# Antibody mutations against a charged helical face of Rpo4

The site considered here on Rpo4, a subunit of DNA-directed RNA polymerase, posed a problem of mixed chemistry. It was mostly helical, with glutamates and aspartates interleaved among lysines and hydrophobic side chains. Covering such a surface strips water from charged groups, and a side chain that attracts one residue can repel its neighbour.

Target sequence: MENQDVTEKRLTLPQVKNVLEAIGEENLDQFQRRTLDYVKKFSKLDAKVAEELLEKLEKEFDLEEAEAVQVVNCMPETVDELRVFLASGRKIVETAKLEAIIALLDDSRVVK

Starting antibody Fv: VH: EVQLVESGGGLVKPGGSLRLSCAASGFTFSRYSMHWVRQTPEKRLEWVATIKPVNDKTYFPDSVKGRFTISRDNAKNSLYLQMNSLRAEDTAVYYCAREIRPPSYNPLYSRGVWGQGTTVTVSS VL: DIVMTQTPLSLSVTPGQPASISCKSSQRLQSKRGNNRLNWYLQKPGQSPQLLIYYASRRASGVPDRFSGSGSGTDFTLKISRVEAEDVGVYYCMQDLEYPYTFGGGTKVEIK

Co-folded model of the target and the binder:
């Protein structure tokens, strides 16, 4: 089955949802079921869209993997929110670049 | 409507220089990586240059590295290719292209946009 | 550099019949995220190339569903389930996994 311990991998919320759904709800223990309920409630993106966003953020905007996953999981709406995820706010990034990242996230928020 | 329009092509002698321009409209230009791709007379396609969003990093193949420079002016929605020390093998139609983005509910943005091209001929 | 090899070099198809084009890469095109970074373009006579397929199998917006892409690793296929007159042109595969980005040599498709 899929790996249930994700401490060594950085997964987005949609990816966690896919893993737990692949196991089957009737096969989940209580902890896994509560996790699935949480992910269903707070996942803001389809897993496929999230993977494409991660790749864009890493390749086109040079975010580190950990940064990109946090950004996609939270889907920040403002430059100030986004800045928090970039090296815990210590990385100097041009405001214009941050605005471009927010715009990319905004495009994905309207996927229906 | 998303558009890219190249200009600046022409006839130039080997060793010469030429500057190509690409005017972008219909999208927020600064958000996108932009590329130059050329098509040789034999119809082969060759990637020539990339510039990442907000004029950050640039990339080139070895065949043009050190001779070509890519730049952008986000205020003018314009992409440029400065070509120096031109050689006969640089003869091609030069296209500017926008990066591919995943579809949203607006289908026009997932098309992968190329301009119509501008012809550069390097000949004695 | 990743070498992209297309076969056949040309293809003559009776209208309404299927067509299949192969693209093989000299190394695997799967990104760290598991995405196959293989694109297909069509250049119709007198026009610039236009995107048909990205991520090996995702149709670009506005592309008819008679076009499909498949494959993984190093072997990729573009299929046209029912060739129409407007499908005439040269088809190119392209990898954007790593620099330098490289194209296949093209496959010319004609109607018999």
């Amino acid at each position: 089955m899929e790996n249930q311990d994700v401490t060594e991998k950085r997964l987005t919320l949609p990816q966690v949802k896919n893993v737990l759904e692949a196991i089957g709800e009737e096969n989940l223990d209580q902890f896994q079921r509560r996790t699935l309920d949480y992910v269903k409630k707070f996942s803001k993106l389809d897993a496929k869209v999230a993977e494409e966003l991660l790749e864009k953020l890493e390749k086109e905007f040079d975010l580190e993997e950990a940064e990109a996953v946090q950004v996609v999981n939270c889907m920040p709406e403002t430059v100030d929110e986004l800045r928090v995820f970039l090296a815990s706010g210590r990385k100097i990034v041009e405001t214009a670049k941050l605005e471009a990242i927010i715009a990319l996230l905004d495009d994905s928020r309207v996927v229906k | 409507e998303v558009q890219l329009v190249e200009s600046g092509g022409g006839l130039v002698k080997p060793g010469g220089s030429l500057r190509l321009s690409c005017a972008a409209s219909g999208f927020t230009f600064s958000r996108y990586s932009m590329h130059w791709v050329r098509q040789t007379p034999e119809k082969r396609l060759e990637w020539v240059a990339t510039i990442k969003p907000v004029n950050d990093k640039t990339y080139f193949p070895d065949s043009v590295k050190g001779r070509f420079t890519i730049s952008r002016d986000n205020a003018k929605n314009s992409l440029y290719l400065q070509m120096n020390s031109l050689r006969a093998e640089d003869t091609a139609v030069y296209y500017c292209a926008r990066e591919i983005r995943p579809p949203s509910y607006n289908p026009l943005y997932s098309r992968g946009v190329w301009g119509q091209g501008t012809t550069v001929t390097v000949s004695s | 550099d990743i070498v992209m090899t297309q076969t056949p070099l040309s293809l003559s198809v009776t209208p309404g019949q299927p067509a299949s084009i192969s693209c093989k890469s000299s190394q695997r095109l799967q990104s760290k995220r598991g995405n196959n970074r293989l694109n297909w373009y069509l250049q119709k006579p007198g026009q610039s190339p236009q995107l048909l397929i990205y991520y090996a199998s995702r149709r670009a917006s506005g592309v008819p569903d008679r076009f499909s892409g498949s494959g993984s690793g190093t072997d990729f296929t573009l299929k046209i389930s029912r060739v129409e007159a407007e499908d005439v042109g040269v088809y190119y595969c392209m990898q954007d996994l790593e620099y330098p980005y490289t194209f296949g040599g093209g496959t010319k498709v004609e109607i018999k």

All structures and outcomes here were computed by structure prediction, and none was measured in an assay. Each mutant was made from the running best and compared with it. The prefixes H: and L: mark the antibody's heavy and light chains, and unprefixed residues belong to the target. Numbering is sequential along each chain and follows no antibody scheme.

## 1. L:Ser31→Asp

L:Ser31→Asp, in CDR-L1, was predicted to impair binding. A small neutral hydroxyl gave way to a carboxylate, which may have been unwelcome near so acidic a surface. Neither the starting design nor the mutant could be placed reliably on the target, however, so no contact could confirm this. The starting design remained the running best.

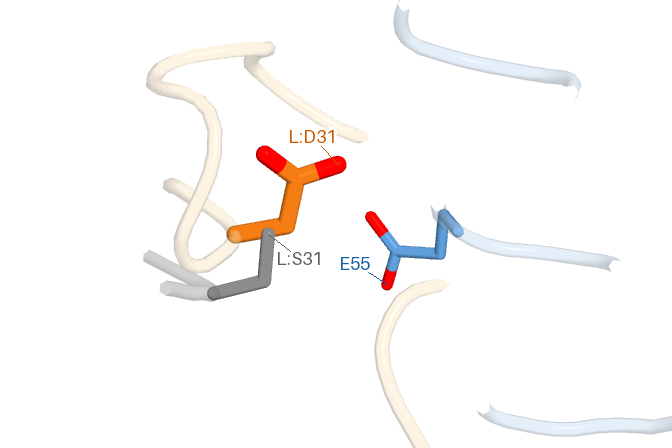
L:Ser31→Asp beside target Glu55, with the old side chain in gray, the new one in orange and the target in blue. In every panel, a dashed line is a polar contact in that particular model; the text follows the consensus of the predictions, so the two can differ.

## 2. L:Arg58→Ile

With L:Arg58→Ile in CDR-L2, predicted affinity stayed about the same. Exchanging a long cation for a branched hydrocarbon was a substantial chemical change, so the arginine seemed to contribute little in this background. The binding geometry was uncertain with either residue, and the mutation was not kept.

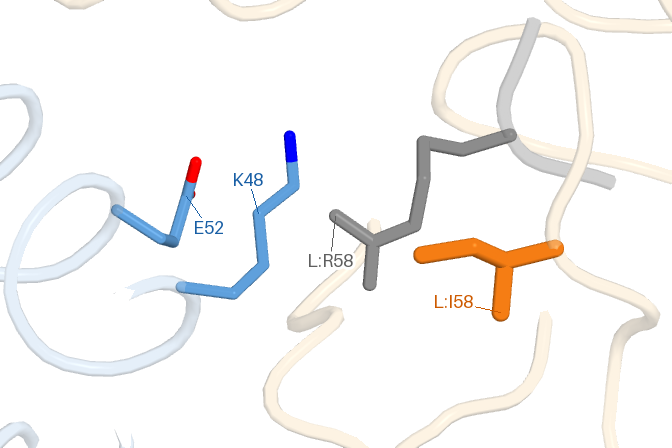
L:Arg58→Ile with target Lys48 and Glu52.

## 3. L:Ser31→Lys

L:Ser31→Lys put a positive charge in CDR-L1, and predicted affinity decreased. Again there were no dependable contacts to compare. Since both an acid and a base had lost to serine, the sign of the charge was an unlikely explanation on its own. A preference for a small, neutral side chain fitted both results, and serine stayed.

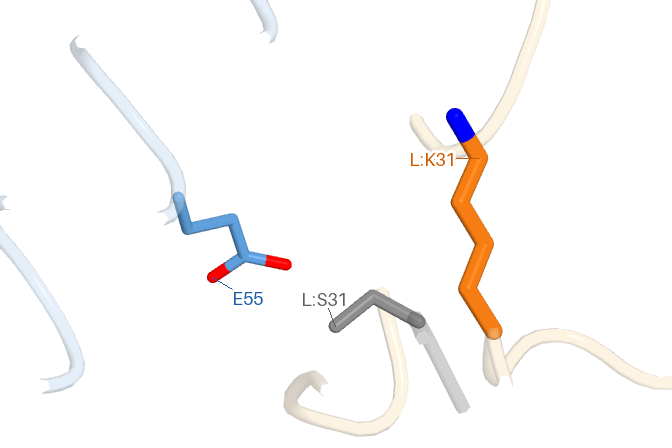
L:Ser31→Lys next to target Glu55.

## 4. H:Asp56→Gln

In CDR-H2, H:Asp56→Gln lowered predicted affinity. Glutamine removed the negative charge and lengthened the side chain by a methylene. With the complex unresolved before and after, this mutant alone could not show which change mattered. It was set aside.

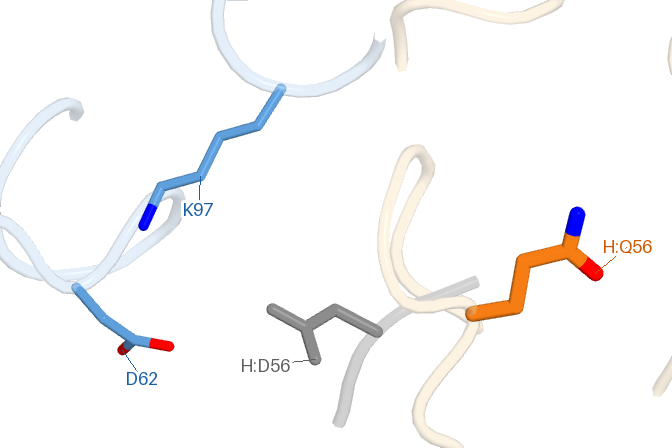
H:Asp56→Gln with target Asp62 and Lys97.

## 5. H:Asp56→Asn

H:Asp56→Asn, at the same position, was also predicted to impair binding. Asparagine nearly matched aspartate in size and shape, so the two amides together pointed to lost charge more than to added length. The model still offered no reliable placement from which to identify a partner for that charge. Aspartate was retained.

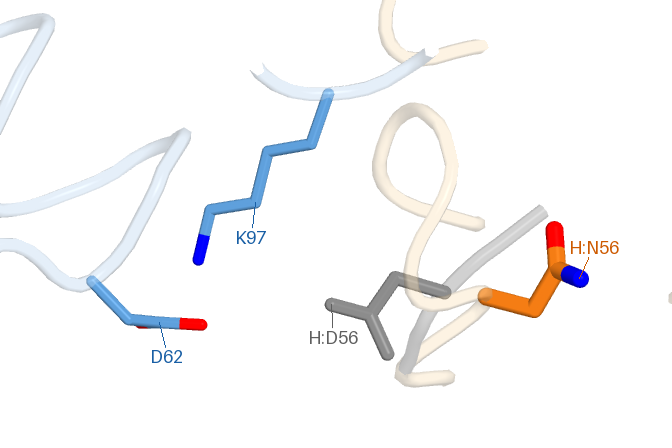
H:Asp56→Asn alongside target Asp62 and Lys97.

## 6. L:Arg33→Tyr

After L:Arg33→Tyr in CDR-L1, predicted affinity fell. A flexible cation, well suited to a surface rich in glutamate, had become a stiffer, neutral aromatic. Lost electrostatic attraction was a plausible cause, although neither complex was defined well enough to show it. The running best did not change.

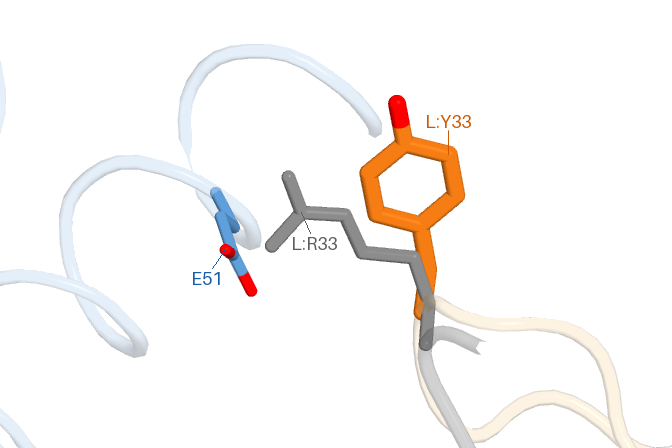
L:Arg33→Tyr near target Glu51, with the old binder superimposed on the mutant's pose.

## 7. L:Asn35→Gln

L:Asn35→Gln left predicted binding essentially unchanged. This CDR-L1 mutation kept the amide and extended its reach, which may have preserved similar hydrogen-bonding options. Contacts remained uncertain for both versions, and the starting design continued as the running best.

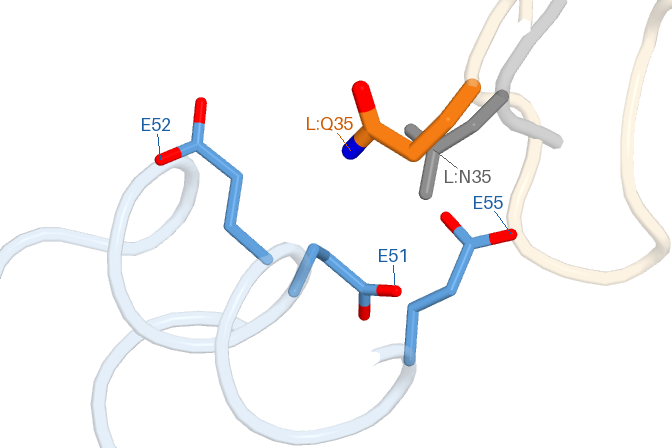
L:Asn35→Gln among target Glu51, Glu52 and Glu55.

## 8. H:Tyr109→Leu

H:Tyr109→Leu, in CDR-H3, was predicted to improve binding. The tyrosine design had lacked a well-defined position on the target, whereas the mutant had one, with the leucine resting against target Asp107.

Leucine offers a carboxylate no particular chemical complementarity, so that contact hardly explained the gain. Possibly the smaller side chain let the loop settle against the helix where the aromatic ring had not. This mutant became the running best.

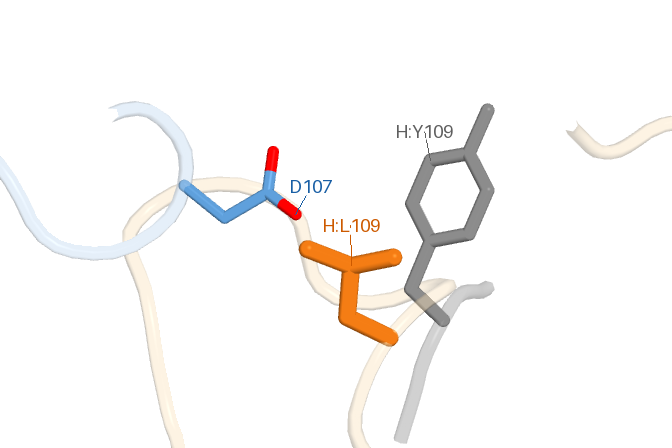
H:Tyr109→Leu beside target Asp107.

## 9. H:Lys52→Arg

H:Lys52→Arg, in CDR-H2, decreased predicted affinity. In the running best, the lysine donated a hydrogen bond to the backbone of target Lys59, lay against Glu60 and formed a salt bridge with Asp62. With arginine, the model no longer settled on a binding geometry. The positive charge had been preserved, so the likely difficulty was shape: a broad, flat guanidinium may not have fitted where the compact ammonium did. Lysine stayed.

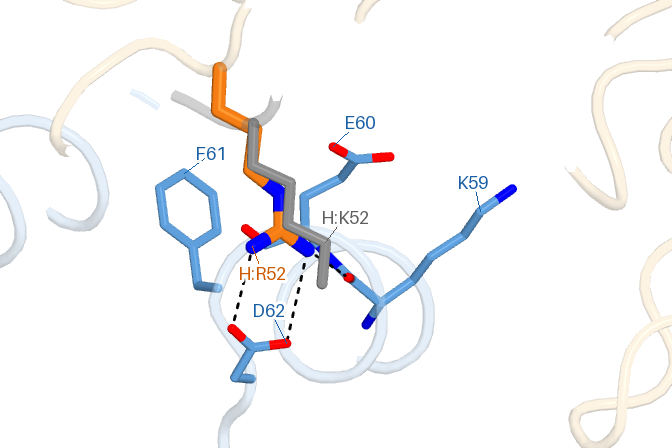
H:Lys52→Arg with target Lys59, Glu60, Phe61 and Asp62.

## 10. H:Lys52→Asn

H:Lys52→Asn was predicted to weaken binding as well. Short and neutral, asparagine could not reproduce the salt bridge to target Asp62 and probably could not reach the Lys59 backbone. The mutant had no trustworthy placement and was dropped. Together, the two substitutions suggested that this position needed lysine's combination of charge, reach and slenderness.

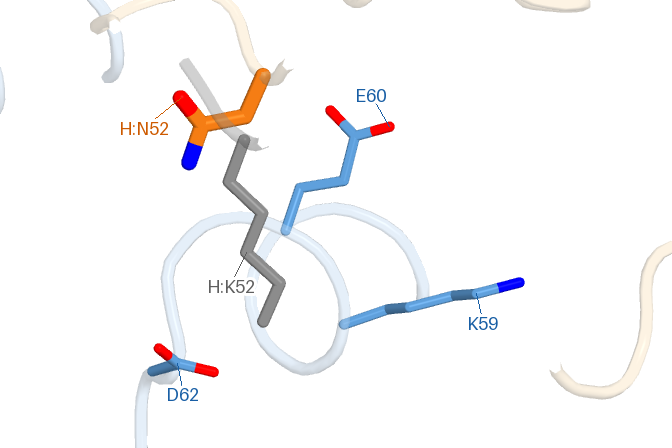
H:Lys52→Asn with target Lys59, Glu60 and Asp62.

## 11. H:Asp56→Tyr

When H:Asp56→Tyr was introduced into CDR-H2, predicted affinity decreased. The aspartate had formed a salt bridge with target Lys97 while lying near the like-charged Asp62. Tyrosine removed both the attraction and the possible repulsion, and the modelled complex became uncertain.

Glutamine, asparagine and tyrosine differed in size, but all lacked the charge and all lost to aspartate. The simplest inference was that pairing with Lys97 was worth more than proximity to Asp62 cost. Aspartate was kept.

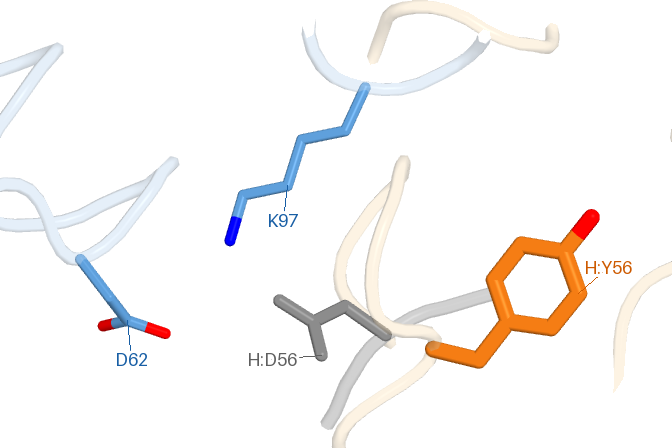
H:Asp56→Tyr with target Asp62 and Lys97, the mutant superimposed on the earlier design's pose.

## 12. H:Glu99→Leu

H:Glu99→Leu, near the start of CDR-H3, was predicted to impair binding. The glutamate had paired with target Lys56 while touching target Glu60, another acid. Leucine could offer the lysine no countercharge, and the mutant could not be positioned with confidence. As at H:Asp56, an acid near another acid appeared worth keeping when it also held a salt bridge. The running best stood.

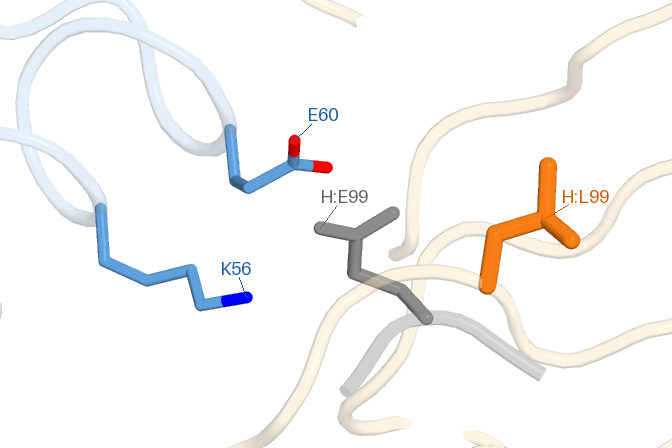
H:Glu99→Leu with target Lys56 and Glu60, the mutant overlaid on the earlier design's pose.

## 13. H:Arg31→His

H:Arg31→His, in CDR-H1, produced a large increase in predicted affinity. Arginine had rested on target Ala100 and Ala103, and histidine touched the same residues. The new contacts appeared in CDR-H3, where H:Tyr105 gained hydrogen bonds to the side chain and backbone of target Asp46.

The local contacts did not explain the size of the gain. One reading was that a compact, largely neutral ring suited the alanine patch better than a long cation with no salt bridge, and let the antibody seat itself differently. The mutation joined H:Tyr109→Leu in the running best.

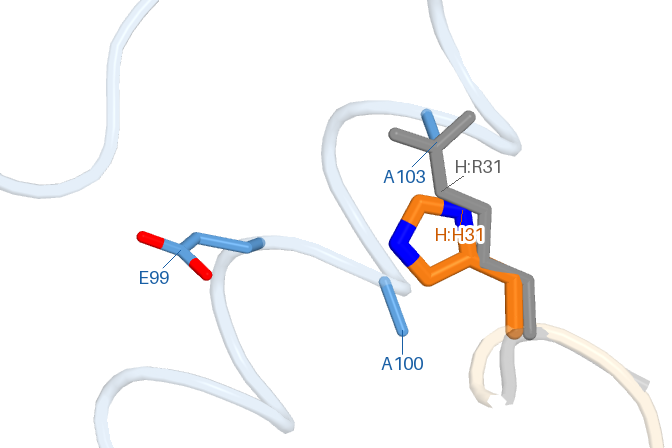
H:Arg31→His with target Glu99, Ala100 and Ala103.

## 14. H:Ile100→Arg

With H:Ile100→Arg in CDR-H3, predicted affinity increased. Isoleucine had hydrogen-bonded through its backbone to target Lys56. Arginine kept that bond and added a salt bridge to Glu52, which presumably outweighed bringing a positive charge near Lys56.

The surrounding interface also shifted. H:Pro102 came against target Leu53, H:Ser104 met Asp107, and L:Tyr54 gained a hydrogen bond to Glu52. H:Tyr105 lost its contact with Ser108 and its hydrogen bonds to Asp46, suggesting that those bonds were dispensable. The mutation was carried forward.

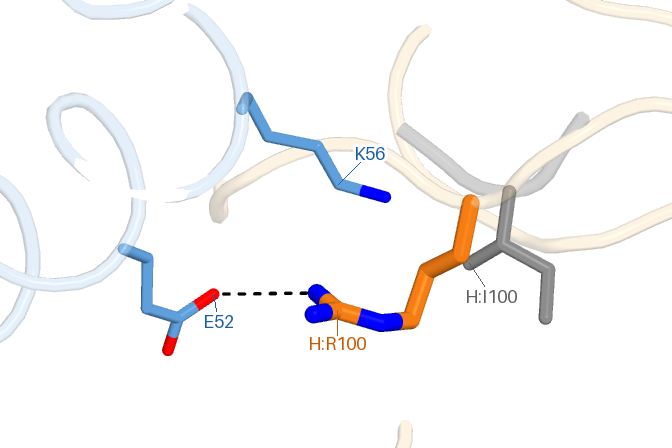
H:Ile100→Arg with target Glu52 and Lys56.

## 15. H:Pro53→Leu

H:Pro53→Leu, in CDR-H2, was predicted to impair binding. Proline had touched target Glu60 and Phe61. Leucine kept only Phe61, and the neighbouring H:Val54 lost contact with Ala96.

Elsewhere, H:Pro102 reached target Leu104, H:Pro103 met Glu52, and L:Arg33 formed a salt bridge with Glu65, but these additions did not compensate. Proline's constrained ring may have held CDR-H2 in a shape that fitted the target. The mutation was not kept.

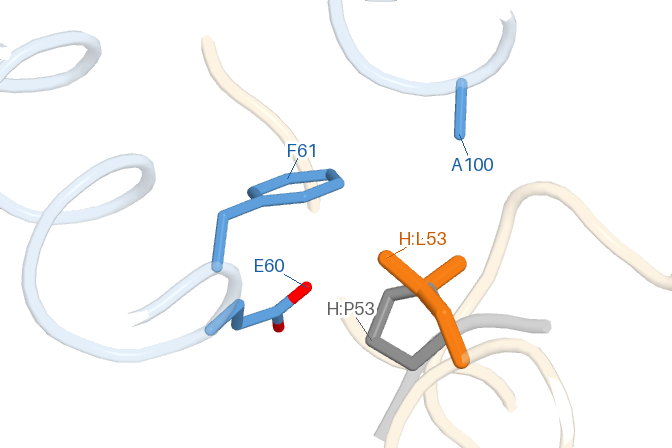
H:Pro53→Leu with target Glu60, Phe61 and Ala100.

## The final design

The best design overall was mutant 14, carrying H:Arg31→His + H:Ile100→Arg + H:Tyr109→Leu with an unchanged light chain. Its predicted binding was far better than that of the starting design.

Final sequence: VH: EVQLVESGGGLVKPGGSLRLSCAASGFTFSHYSMHWVRQTPEKRLEWVATIKPVNDKTYFPDSVKGRFTISRDNAKNSLYLQMNSLRAEDTAVYYCARERRPPSYNPLLSRGVWGQGTTVTVSS VL: DIVMTQTPLSLSVTPGQPASISCKSSQRLQSKRGNNRLNWYLQKPGQSPQLLIYYASRRASGVPDRFSGSGSGTDFTLKISRVEAEDVGVYYCMQDLEYPYTFGGGTKVEIK

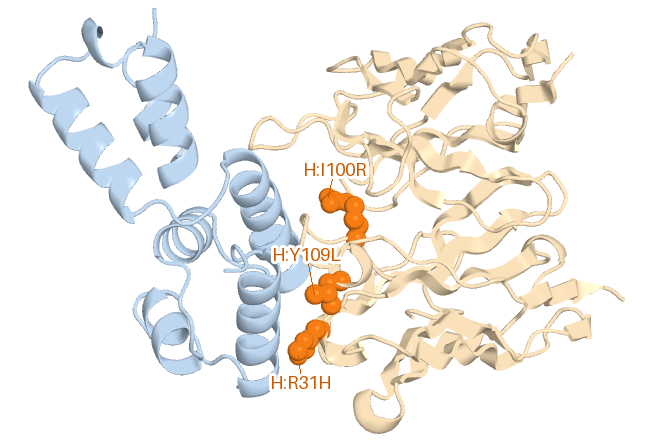
The whole final complex, with the target in pale blue, the binder in pale orange and the side chains that differ from the start as orange spheres.

## What this target wanted from a binder

The predictions favored charges matched to individual partners. In CDR-H2, this meant lysine at H:52 for target Asp62 and aspartate at H:56 for Lys97. In CDR-H3, it meant glutamate at H:99 for Lys56 and arginine at H:100 for Glu52. H:Lys57 and H:Arg101 also formed salt bridges, to Asp62 and Asp107 respectively, although neither was varied.

At packing positions, the predictions favored compact side chains: histidine at H:31 over target Ala100 and Ala103, proline at H:53 against Glu60 and Phe61, and leucine in place of tyrosine at H:109 beside Asp107.

The light chain met an acidic stretch with polar groups. In the final model, L:Ser31 hydrogen-bonded to target Glu55 and L:Arg33 paired with Glu58, consistent with the earlier preferences for a small hydroxyl and a cation. L:Asn35 and L:Arg58 also contacted the target, but each tolerated the one substitution tried in the starting background.

The changes to avoid, by these predictions, were charging L:Ser31, replacing L:Arg33 with tyrosine, giving up the proline at H:53, treating arginine as interchangeable with H:Lys52, and neutralizing a salt-bridged residue, even one that lay close to a like charge.